# Editing a helical minibinder against dUTP diphosphatase

Our starting design is a 77-residue minibinder that rests its second and third helices against the target, dUTP diphosphatase. All structures and binding outcomes here are computed predictions, not measurements.

Target sequence: MSNQLQIKLLSDNATMPTRNHSTDAGFDIYAAETIILEPQEKALIATDIAVNIPKGYVGLLTSRSGVSSKTDLVIETGKIDAGFHGNMKINIKNDEEILEEWVSYHFSNVASDIEGNITLLDSEEVMTGSYKINKGDKLAQLVIVPIWTPELEVVEDFDSESDRGEKGFGSSGY

Starting binder: RDIFDEVEEIIDEVDSTPIDNYPNFKELFENFKEFVKDFKEVLEKGISEKEEKRFEKHIRRYIKSFKQEIKEIKEEQ

Predicted structure:
Amino acid sequence: MSNQLQIKLLSDNATMPTRNHSTDAGFDIYAAETIILEPQEKALIATDIAVNIPKGYVGLLTSRSGVSSKTDLVIETGKIDAGFHGNMKINIKNDEEILEEWVSYHFSNVASDIEGNITLLDSEEVMTGSYKINKGDKLAQLVIVPIWTPELEVVEDFDSESDRGEKGFGSSGY
Amino acid sequence: RDIFDEVEEIIDEVDSTPIDNYPNFKELFENFKEFVKDFKEVLEKGISEKEEKRFEKHIRRYIKSFKQEIKEIKEEQ
């Protein structure tokens, strides 16, 4: 296998994935669109990137610590299968809570960016705790991982015994 | 540190910064002062510890952004 991963930039809105160091696990993945996420909102954010992951591997499209440690944004890890050539989407949620006592004072033209800094919105008011994700924001990372994709064999008994046996989460209390 | 000590400190710092030519910063600062006023009002009514910490979290985000902007403004002069 060559030491290259084929990618397609699906539009002019795409930002080329980057890696800071050649041995780093992940490529930085950028948002291809601008969106506002109010508290508890979810979205699938386009990257406008497609990848040609080879058989025997999976792409994990996941959070980066630069965002997850500074914000209330939560990224659900996406699994990019070998042979999926569609637009990779970042599955993201603003995990900020909605509080009833907050309601009468919770709207303004202010949101946070992906660094957690406060920014003005042009002409719209949003709940306090909203995030504005801009096109070109370094939002996620893609990690390529070798995987084993065996055929399944149904058995009545396993060939080997284990110390854990059938006691996955009940053997010692969790 | 008391959050209101942090608020007083940033207000003093902004007051000593020439911001007339930075209309977005001025608007953010007015939004901040309104937010702090709202926080004081809900504290008097009584709010949960969870809600209080959420207000403080957002106040600190404002303060962080102001310190960064003030640094940039002073470097331009």

Helix 2 makes mostly nonpolar contacts, including with the target's Trp102, Val110 and Leu120. Helix 3 offers positive charges to the target's Asp72, Glu96 and Glu97, and leans on its Ile118. Each round edits the template, meaning the best design so far, and is judged against it.

## Round 1: Positions 35 and 51

The binder edits are phenylalanine 35 to tryptophan and glutamate 51 to isoleucine. Phe35 lies against the target's Trp102 and Thr128, while Glu51 touches the target's Leu99 and like-charged Glu101. Is the predicted binding stronger or weaker?

Result: Weaker. The variant has no reliable placement on the target. Tryptophan may be too bulky here, but either edit could be responsible.

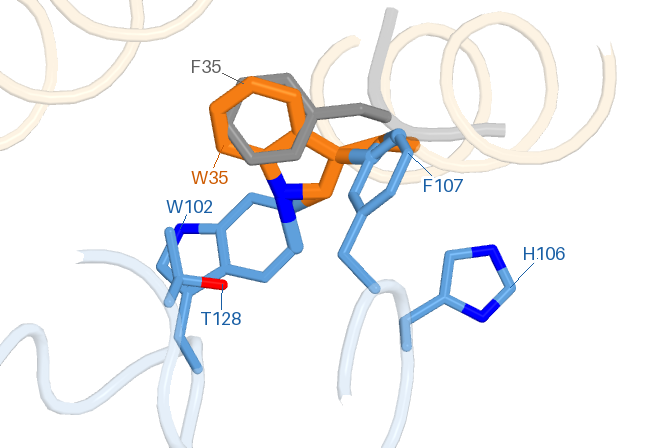
Phenylalanine 35 to tryptophan near target Trp102 and Thr128, with the old side chain gray, the new one orange and target residues blue. Throughout, dashed lines are the polar contacts of just the one model drawn; the text goes by what most predictions agree on, which may be fewer bonds.

## Round 2: Position 50

Binder lysine 50, which forms a salt bridge with the target's Glu97, changes to arginine. Is this a predicted gain, a loss or neutral?

Result: A gain, and the edit enters the template. Arg50 keeps the bridge and also reaches the target's Leu99. Its longer side chain and broad charged tip may suit this acidic loop better.

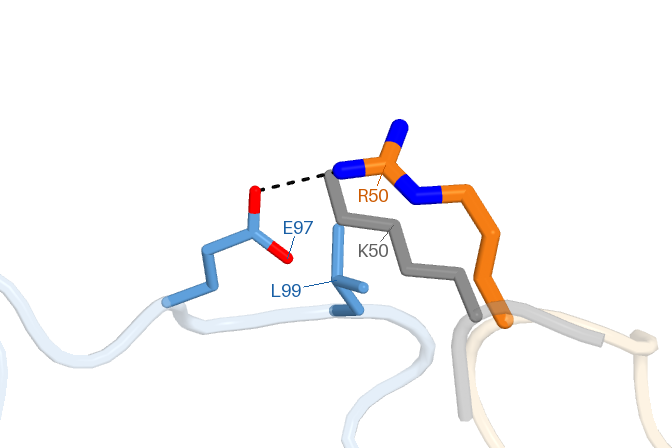
Lysine 50 to arginine, with target Glu97 and Leu99.

## Round 3: Positions 51, 58, 61 and 65

Binder glutamate 51 and histidine 58 both change to glutamine, arginine 61 to lysine, and serine 65 to threonine. On the target, Glu51 hydrogen-bonds to the backbone of Trp102 and Val103, and His58 touches Thr128. Arg61 engages Asp72, Ile118 and Tyr131, and Ser65 bonds to the Ile118 backbone. Is the variant a predicted improvement?

Result: Yes, and all four edits carry forward. Gln51 hydrogen-bonds to the target's Glu100, and Gln58 stays against Thr128. Lys61 adds a salt bridge to the target's Glu96, while Thr65 adds contact with Asn117. Shedding a negative charge beside an acidic loop plausibly helps, though no edit can be credited alone.

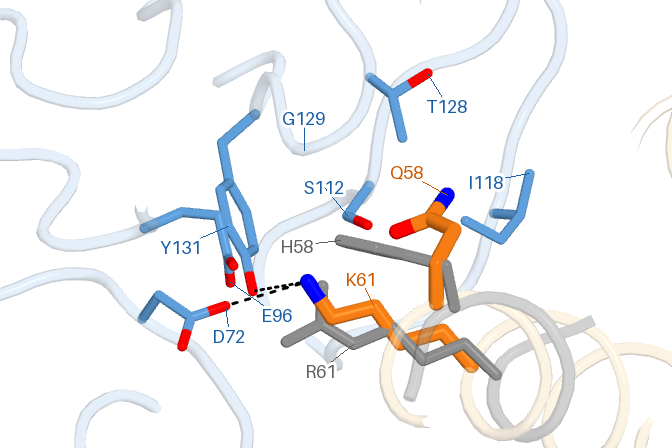
Arginine 61 to lysine and histidine 58 to glutamine, with target Asp72, Glu96, Ile118 and Thr128.

## Round 4: Positions 55 and 57

Binder phenylalanine 55 changes to leucine and lysine 57 to glutamine. Phe55 rests on the target's Val103, and Lys57 pairs with its Asp72 and Glu96. Should we expect a stronger binder or a weaker one?

Result: A weaker one. Leu55 still meets the target's Val103, but Gln57 finds no lasting partner. The lost salt bridges are the likelier cause, although the smaller leucine may contribute.

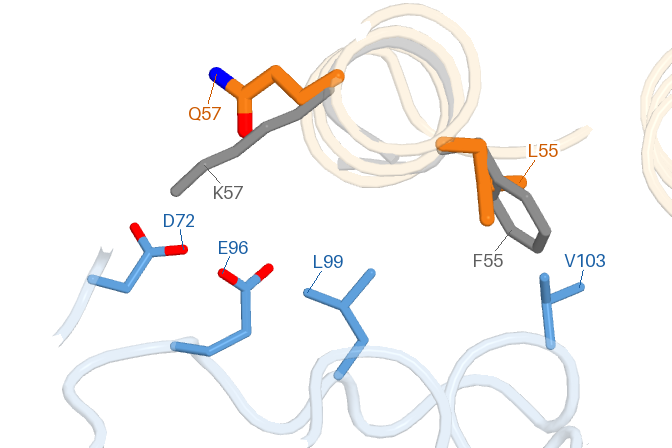
Phenylalanine 55 to leucine and lysine 57 to glutamine, with target Asp72, Glu96 and Val103.

## Round 5: Position 20

Binder aspartate 20, a loop residue with no consistent target contact, changes to glutamate. Gain, loss or neutral for predicted binding?

Result: Neutral, so the template stands. Glu20 also stays clear of the target, which probably explains why its extra length matters little.

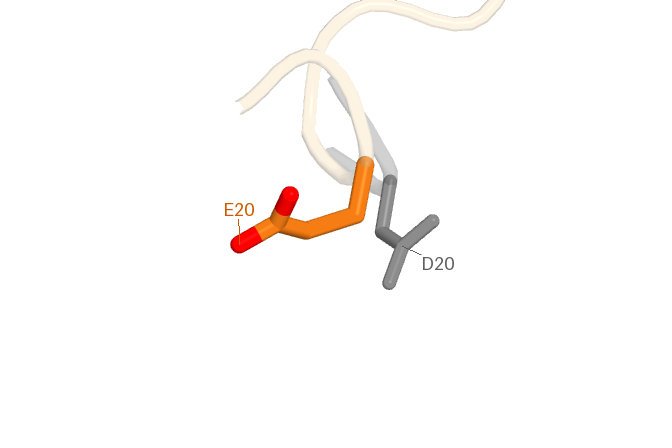
Aspartate 20 to glutamate, with no target residue near enough to draw.

## Round 6: Positions 38, 51, 58 and 68

Binder aspartate 38 changes to serine, glutamines 51 and 58 to asparagine, and glutamine 68 to lysine. In that order, the old residues contact the target's Tyr105, Glu100, Thr128 and Asn117. Does predicted binding improve?

Result: No, it takes a large step backward. Ser38 keeps its partner, but Asn51 switches to the target's Glu101, and Asn58 to Glu96 and Trp102. Lys68 only grazes the target's Asn117, losing a hydrogen bond, and binder Lys61 loses its bridge to target Glu96. Shorter amides may pull helix 3 out of position, but the edits cannot be separated.

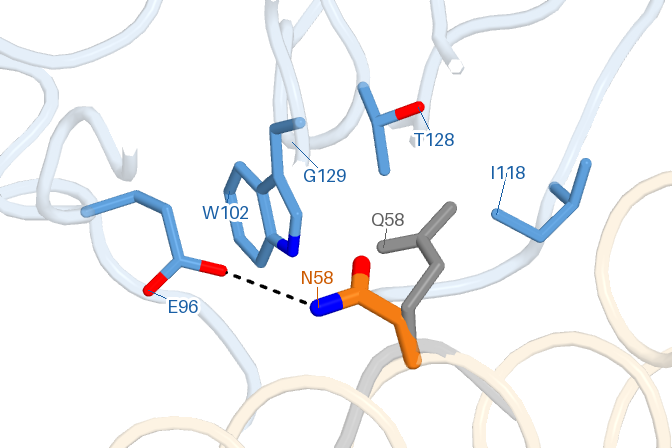
Glutamine 58 to asparagine, with target Glu96, Trp102 and Thr128.

## Round 7: Position 64

Binder lysine 64, which hydrogen-bonds to the backbone of the target's Glu115, changes to asparagine. Is the modelled binding stronger or weaker?

Result: Neither; it is about equivalent, and Lys64 stays. Asn64 makes no regular contact with the target, suggesting that this hydrogen bond contributes little.

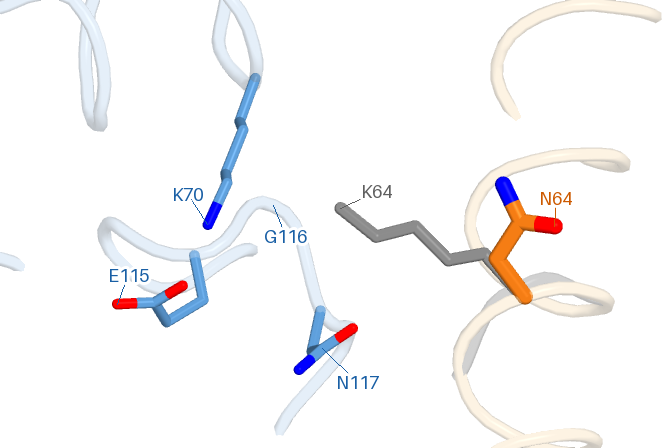
Lysine 64 to asparagine, with target Glu115, Gly116 and Asn117.

## Round 8: Positions 35 and 61

Binder phenylalanine 35 changes to glutamine and lysine 61 to threonine. Phe35 touches the target's Thr128, while Lys61 engages its Asp72, Glu96, Ile118 and Tyr131. Is the prediction a gain, a loss or neutral?

Result: A large loss. Gln35 merely brushes the target's His106 and Ser108, and Thr61 retains only the target's Ile118. Aromatic packing and salt bridges disappear together, and either could account for the drop.

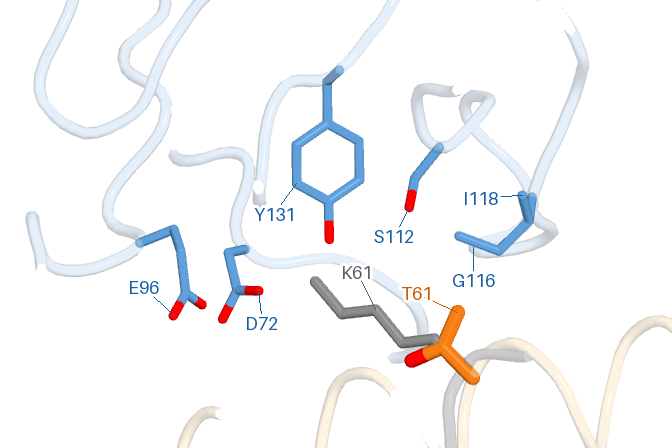
Lysine 61 to threonine, with target Asp72, Glu96, Ile118 and Tyr131.

## Round 9: Positions 54 and 57

Binder arginine 54 changes to lysine and lysine 57 to methionine. Arg54 pairs with the target's Glu96, lies along Glu97 and Leu99, and bonds to the backbone of Glu97 and Thr128. Lys57 bridges to the target's Asp72 and Glu96. Is this a predicted improvement?

Result: No, it is a step backward. Lys54 keeps the target's Glu96 and Leu99 but drops the backbone bonds, and Met57 has no stable contact. As in round 4, the decline accompanies removal of the charge at binder position 57, which suggests that charge matters.

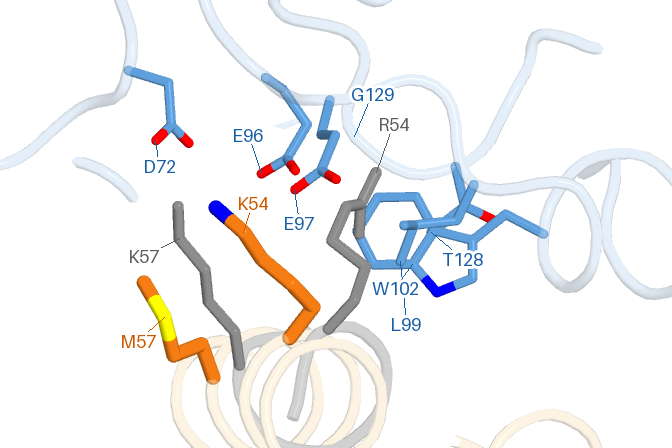
Arginine 54 to lysine and lysine 57 to methionine, with target Asp72, Glu96, Glu97 and Leu99.

## Round 10: Position 28

Binder leucine 28, nestled against the target's Thr119 and Leu120, changes to tyrosine. Is the variant expected to bind more strongly or more weakly?

Result: Far more weakly, with no dependable bound arrangement. A large ring with a polar tip probably cannot fit where leucine meets the target's strand.

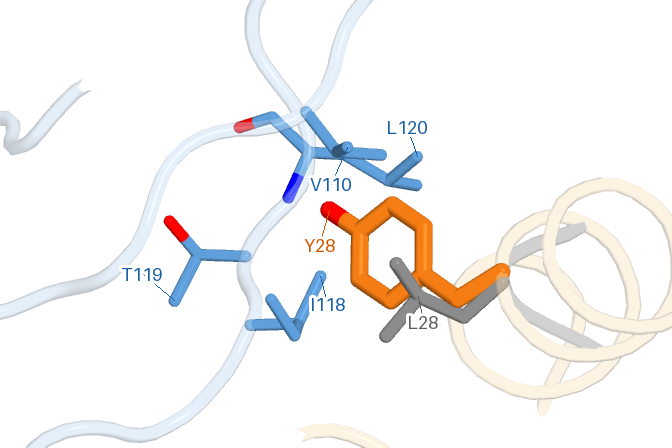
Leucine 28 to tyrosine, overlaid on the template's pose, with target Ile118, Thr119 and Leu120.

## Round 11: Positions 31 and 38

Binder asparagine 31 changes to isoleucine and aspartate 38 to alanine. Asn31 hydrogen-bonds to the target's Asn109, and Asp38 touches its Tyr105. Predicted gain, loss or neutral?

Result: A gain, and both edits join the template. Ile31 settles on the target's Val110, and Ala38 against Trp102 and Phe107. Binder Phe35 shifts onto the target's Leu99 and Val103. Hydrogen bonds to the target's Asn109 vanish, so the pair seems to make a favorable trade for nonpolar packing.

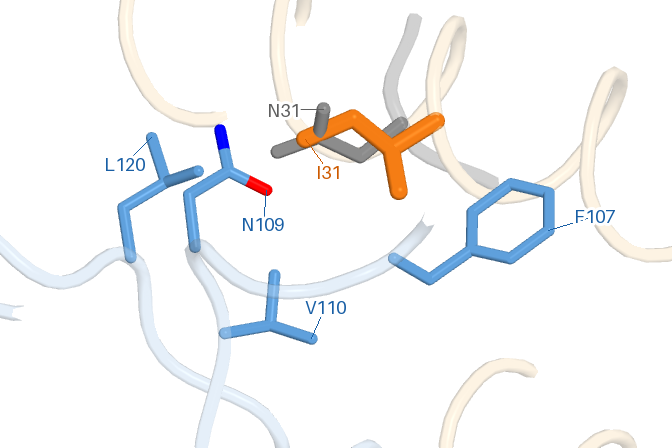
Asparagine 31 to isoleucine, with target Phe107, Asn109 and Val110.

## Round 12: Positions 34 and 51

Binder glutamate 34 changes to lysine and glutamine 51 to methionine. Glu34 lies against the target's Phe107, while Gln51 touches Leu99 and hydrogen-bonds to the backbone of the target's Ile98 and Glu100. Does the model show an improvement?

Result: No, a step backward. Lys34 and Met51 still touch the target's Phe107 and Leu99, respectively, but methionine cannot reproduce the amide's backbone bonds. That is a plausible cause, though the charge reversal may also count.

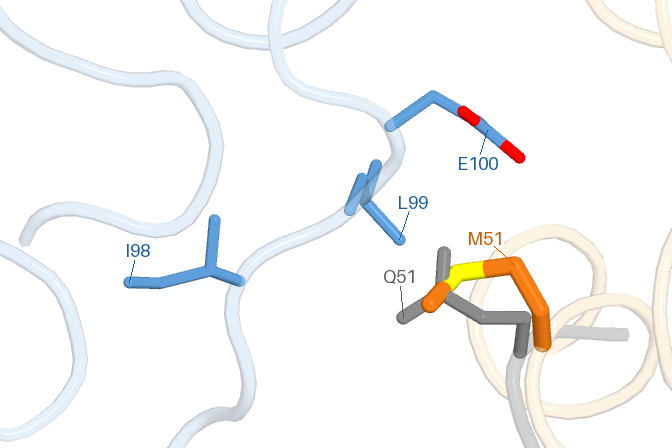
Glutamine 51 to methionine, with target Ile98, Leu99 and Glu100.

## Round 13: Position 54

Binder arginine 54 changes to leucine. The arginine forms a salt bridge with the target's Glu96, bonds to the Glu97 backbone and rests on Leu99. Stronger or weaker predicted binding?

Result: Stronger, and Leu54 enters the template. It fits against the target's Glu97 and Leu99, while binder Gln58 picks up a hydrogen bond to target Glu96. With binder Lys57 and Lys61 already serving that acid, compact nonpolar packing may be worth more here than another charge.

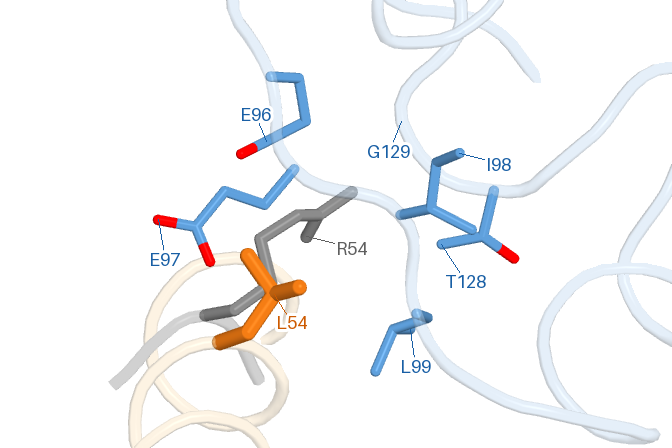
Arginine 54 to leucine, with target Glu96, Glu97 and Leu99.

## Round 14: Positions 34, 51, 65 and 68

Binder glutamate 34 changes to tyrosine, glutamines 51 and 68 to histidine, and threonine 65 to valine. Glu34 touches the target's Phe107. Gln51, Thr65 and Gln68 hydrogen-bond to the target's Ile98 and Glu100 backbone, Ile118 backbone and Asn117, respectively. Is this modelled as a gain, a loss or neutral?

Result: A large loss, with no convincing placement of the binder. Valine lacks threonine's hydroxyl and histidine may not match glutamine's reach, but no individual edit can be blamed.

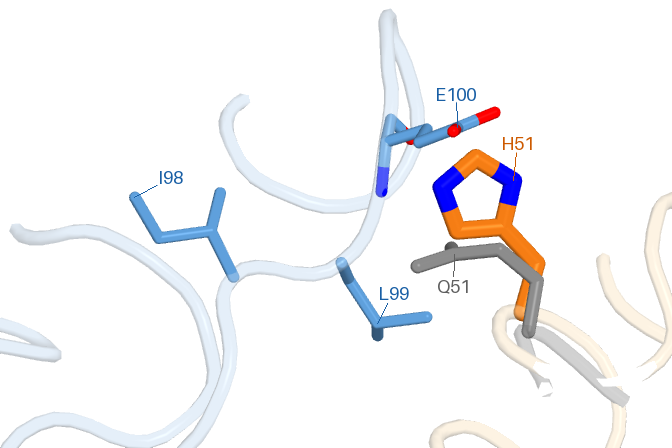
Glutamine 51 to histidine, overlaid on the template's pose, with target Ile98, Leu99 and Glu100.

## Round 15: Position 55

Binder phenylalanine 55, which covers the target's Leu99 and Val103, changes to arginine. Is that a predicted improvement?

Result: No, it is a major setback. Arg55 keeps the target's Leu99 and bonds to the Glu100 backbone, but leaves Val103. Binder Phe35, Val42 and Leu54 each lose packing too, suggesting that a charge here disrupts a shared hydrophobic cluster.

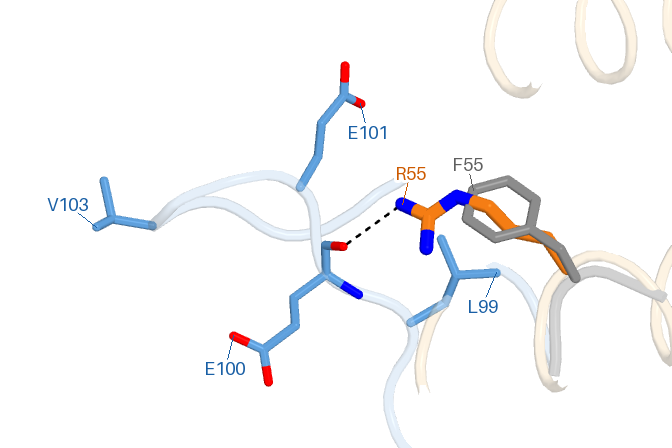
Phenylalanine 55 to arginine, with target Leu99, Glu100 and Val103.

## Round 16: Positions 38 and 58

Binder alanine 38 changes to glutamate and glutamine 58 to histidine. Ala38 sits against the target's Trp102 and Phe107, while Gln58 bonds to its Glu96 and touches Thr128. Is the computed binding stronger or weaker?

Result: Weaker. Glu38 leaves the aromatic rings and only skims the target's Ser104 and His106. His58 contacts the target's Glu96, Leu99 and Thr128 without the hydrogen bond. Both edits restore chemistry like the starting design's, and either could be costly.

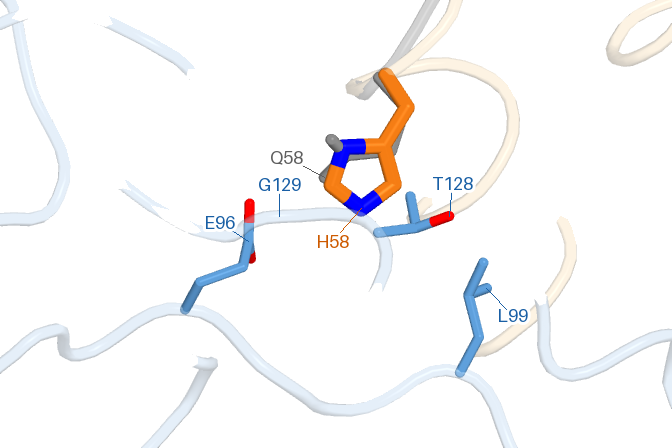
Glutamine 58 to histidine, with target Glu96, Leu99 and Thr128.

## Round 17: Position 54

Binder leucine 54, lying against the target's Glu97 and Leu99, changes to phenylalanine. Gain, loss or neutral in the prediction?

Result: A loss. Phe54 contacts the target's Glu96, Leu99 and Thr128, but binder Gln51 loses its bonds to the backbone of target Ile98 and Glu100. The larger ring probably nudges that loop away.

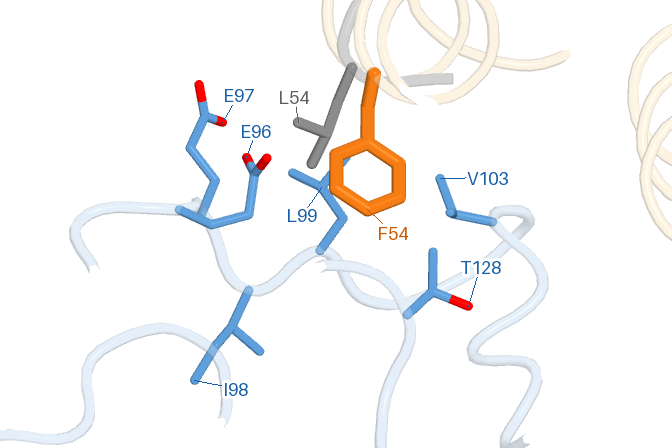
Leucine 54 to phenylalanine, with target Glu96, Ile98, Leu99 and Thr128.

## Round 18: Positions 24, 28, 58 and 62

Binder asparagine 24 changes to tyrosine, leucine 28 to glutamine, glutamine 58 to aspartate, and tyrosine 62 to leucine. Asn24, Leu28 and Tyr62 together cover the target's Ile118 and Leu120, and Gln58 contacts its Glu96 and Thr128. Is the variant expected to improve on the template?

Result: No, it falls far behind and has no trustworthy docked position. Gln28 brings polarity to a nonpolar patch, and Asp58 may repel the target's Glu96, though neither effect is isolated.

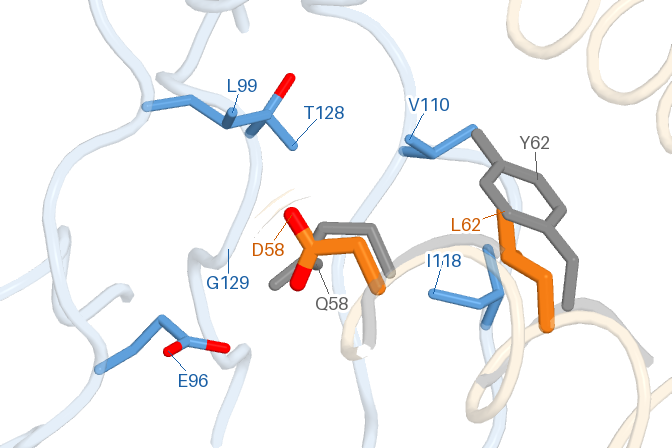
Glutamine 58 to aspartate and tyrosine 62 to leucine, overlaid on the template's pose, with target Glu96, Ile118 and Thr128.

## What the predictions favor

The best design is the round 13 template, carrying Ile31, Ala38, Arg50, Gln51, Leu54, Gln58, Lys61 and Thr65. Its interface is confidently modelled, and its predicted binding is far better than the starting design's.

Final binder: RDIFDEVEEIIDEVDSTPIDNYPNFKELFEIFKEFVKAFKEVLEKGISERQEKLFEKQIRKYIKTFKQEIKEIKEEQ

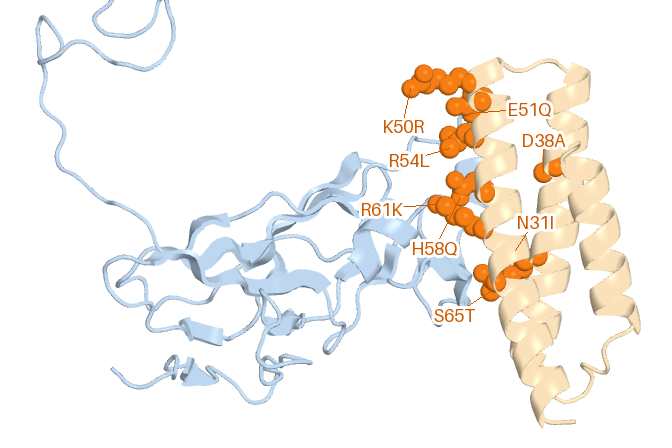
The final complex, with the target pale blue, the binder pale orange and side chains that differ from the start as orange spheres.

The predictions favor well-fitted nonpolar side chains across much of the binder's face. Its Leu28, Ile31 and Tyr62 cover the target's Val110, Ile118 and Leu120. Its Phe35, Ala38, Leu54 and Phe55 meet the patch formed by the target's Leu99, Trp102, Val103 and Phe107.

They also favor positive charge opposite the target's acids: binder Arg50 for Glu97, and binder Lys57 and Lys61 for Asp72 and Glu96. Binder Gln51, Gln58, Thr65 and Gln68 supply neutral hydrogen bonds, though the evidence for these, as for the lysines, comes from combined edits. Binder positions 20 and 64 tolerate the changes tried.

The clearest things to avoid in the binder are aromatic bulk at 28 or 54 and arginine at 55. Less certainly, the predictions discourage removing the charge at 57 or 61, replacing Phe35, or putting an acid at 38 or 58.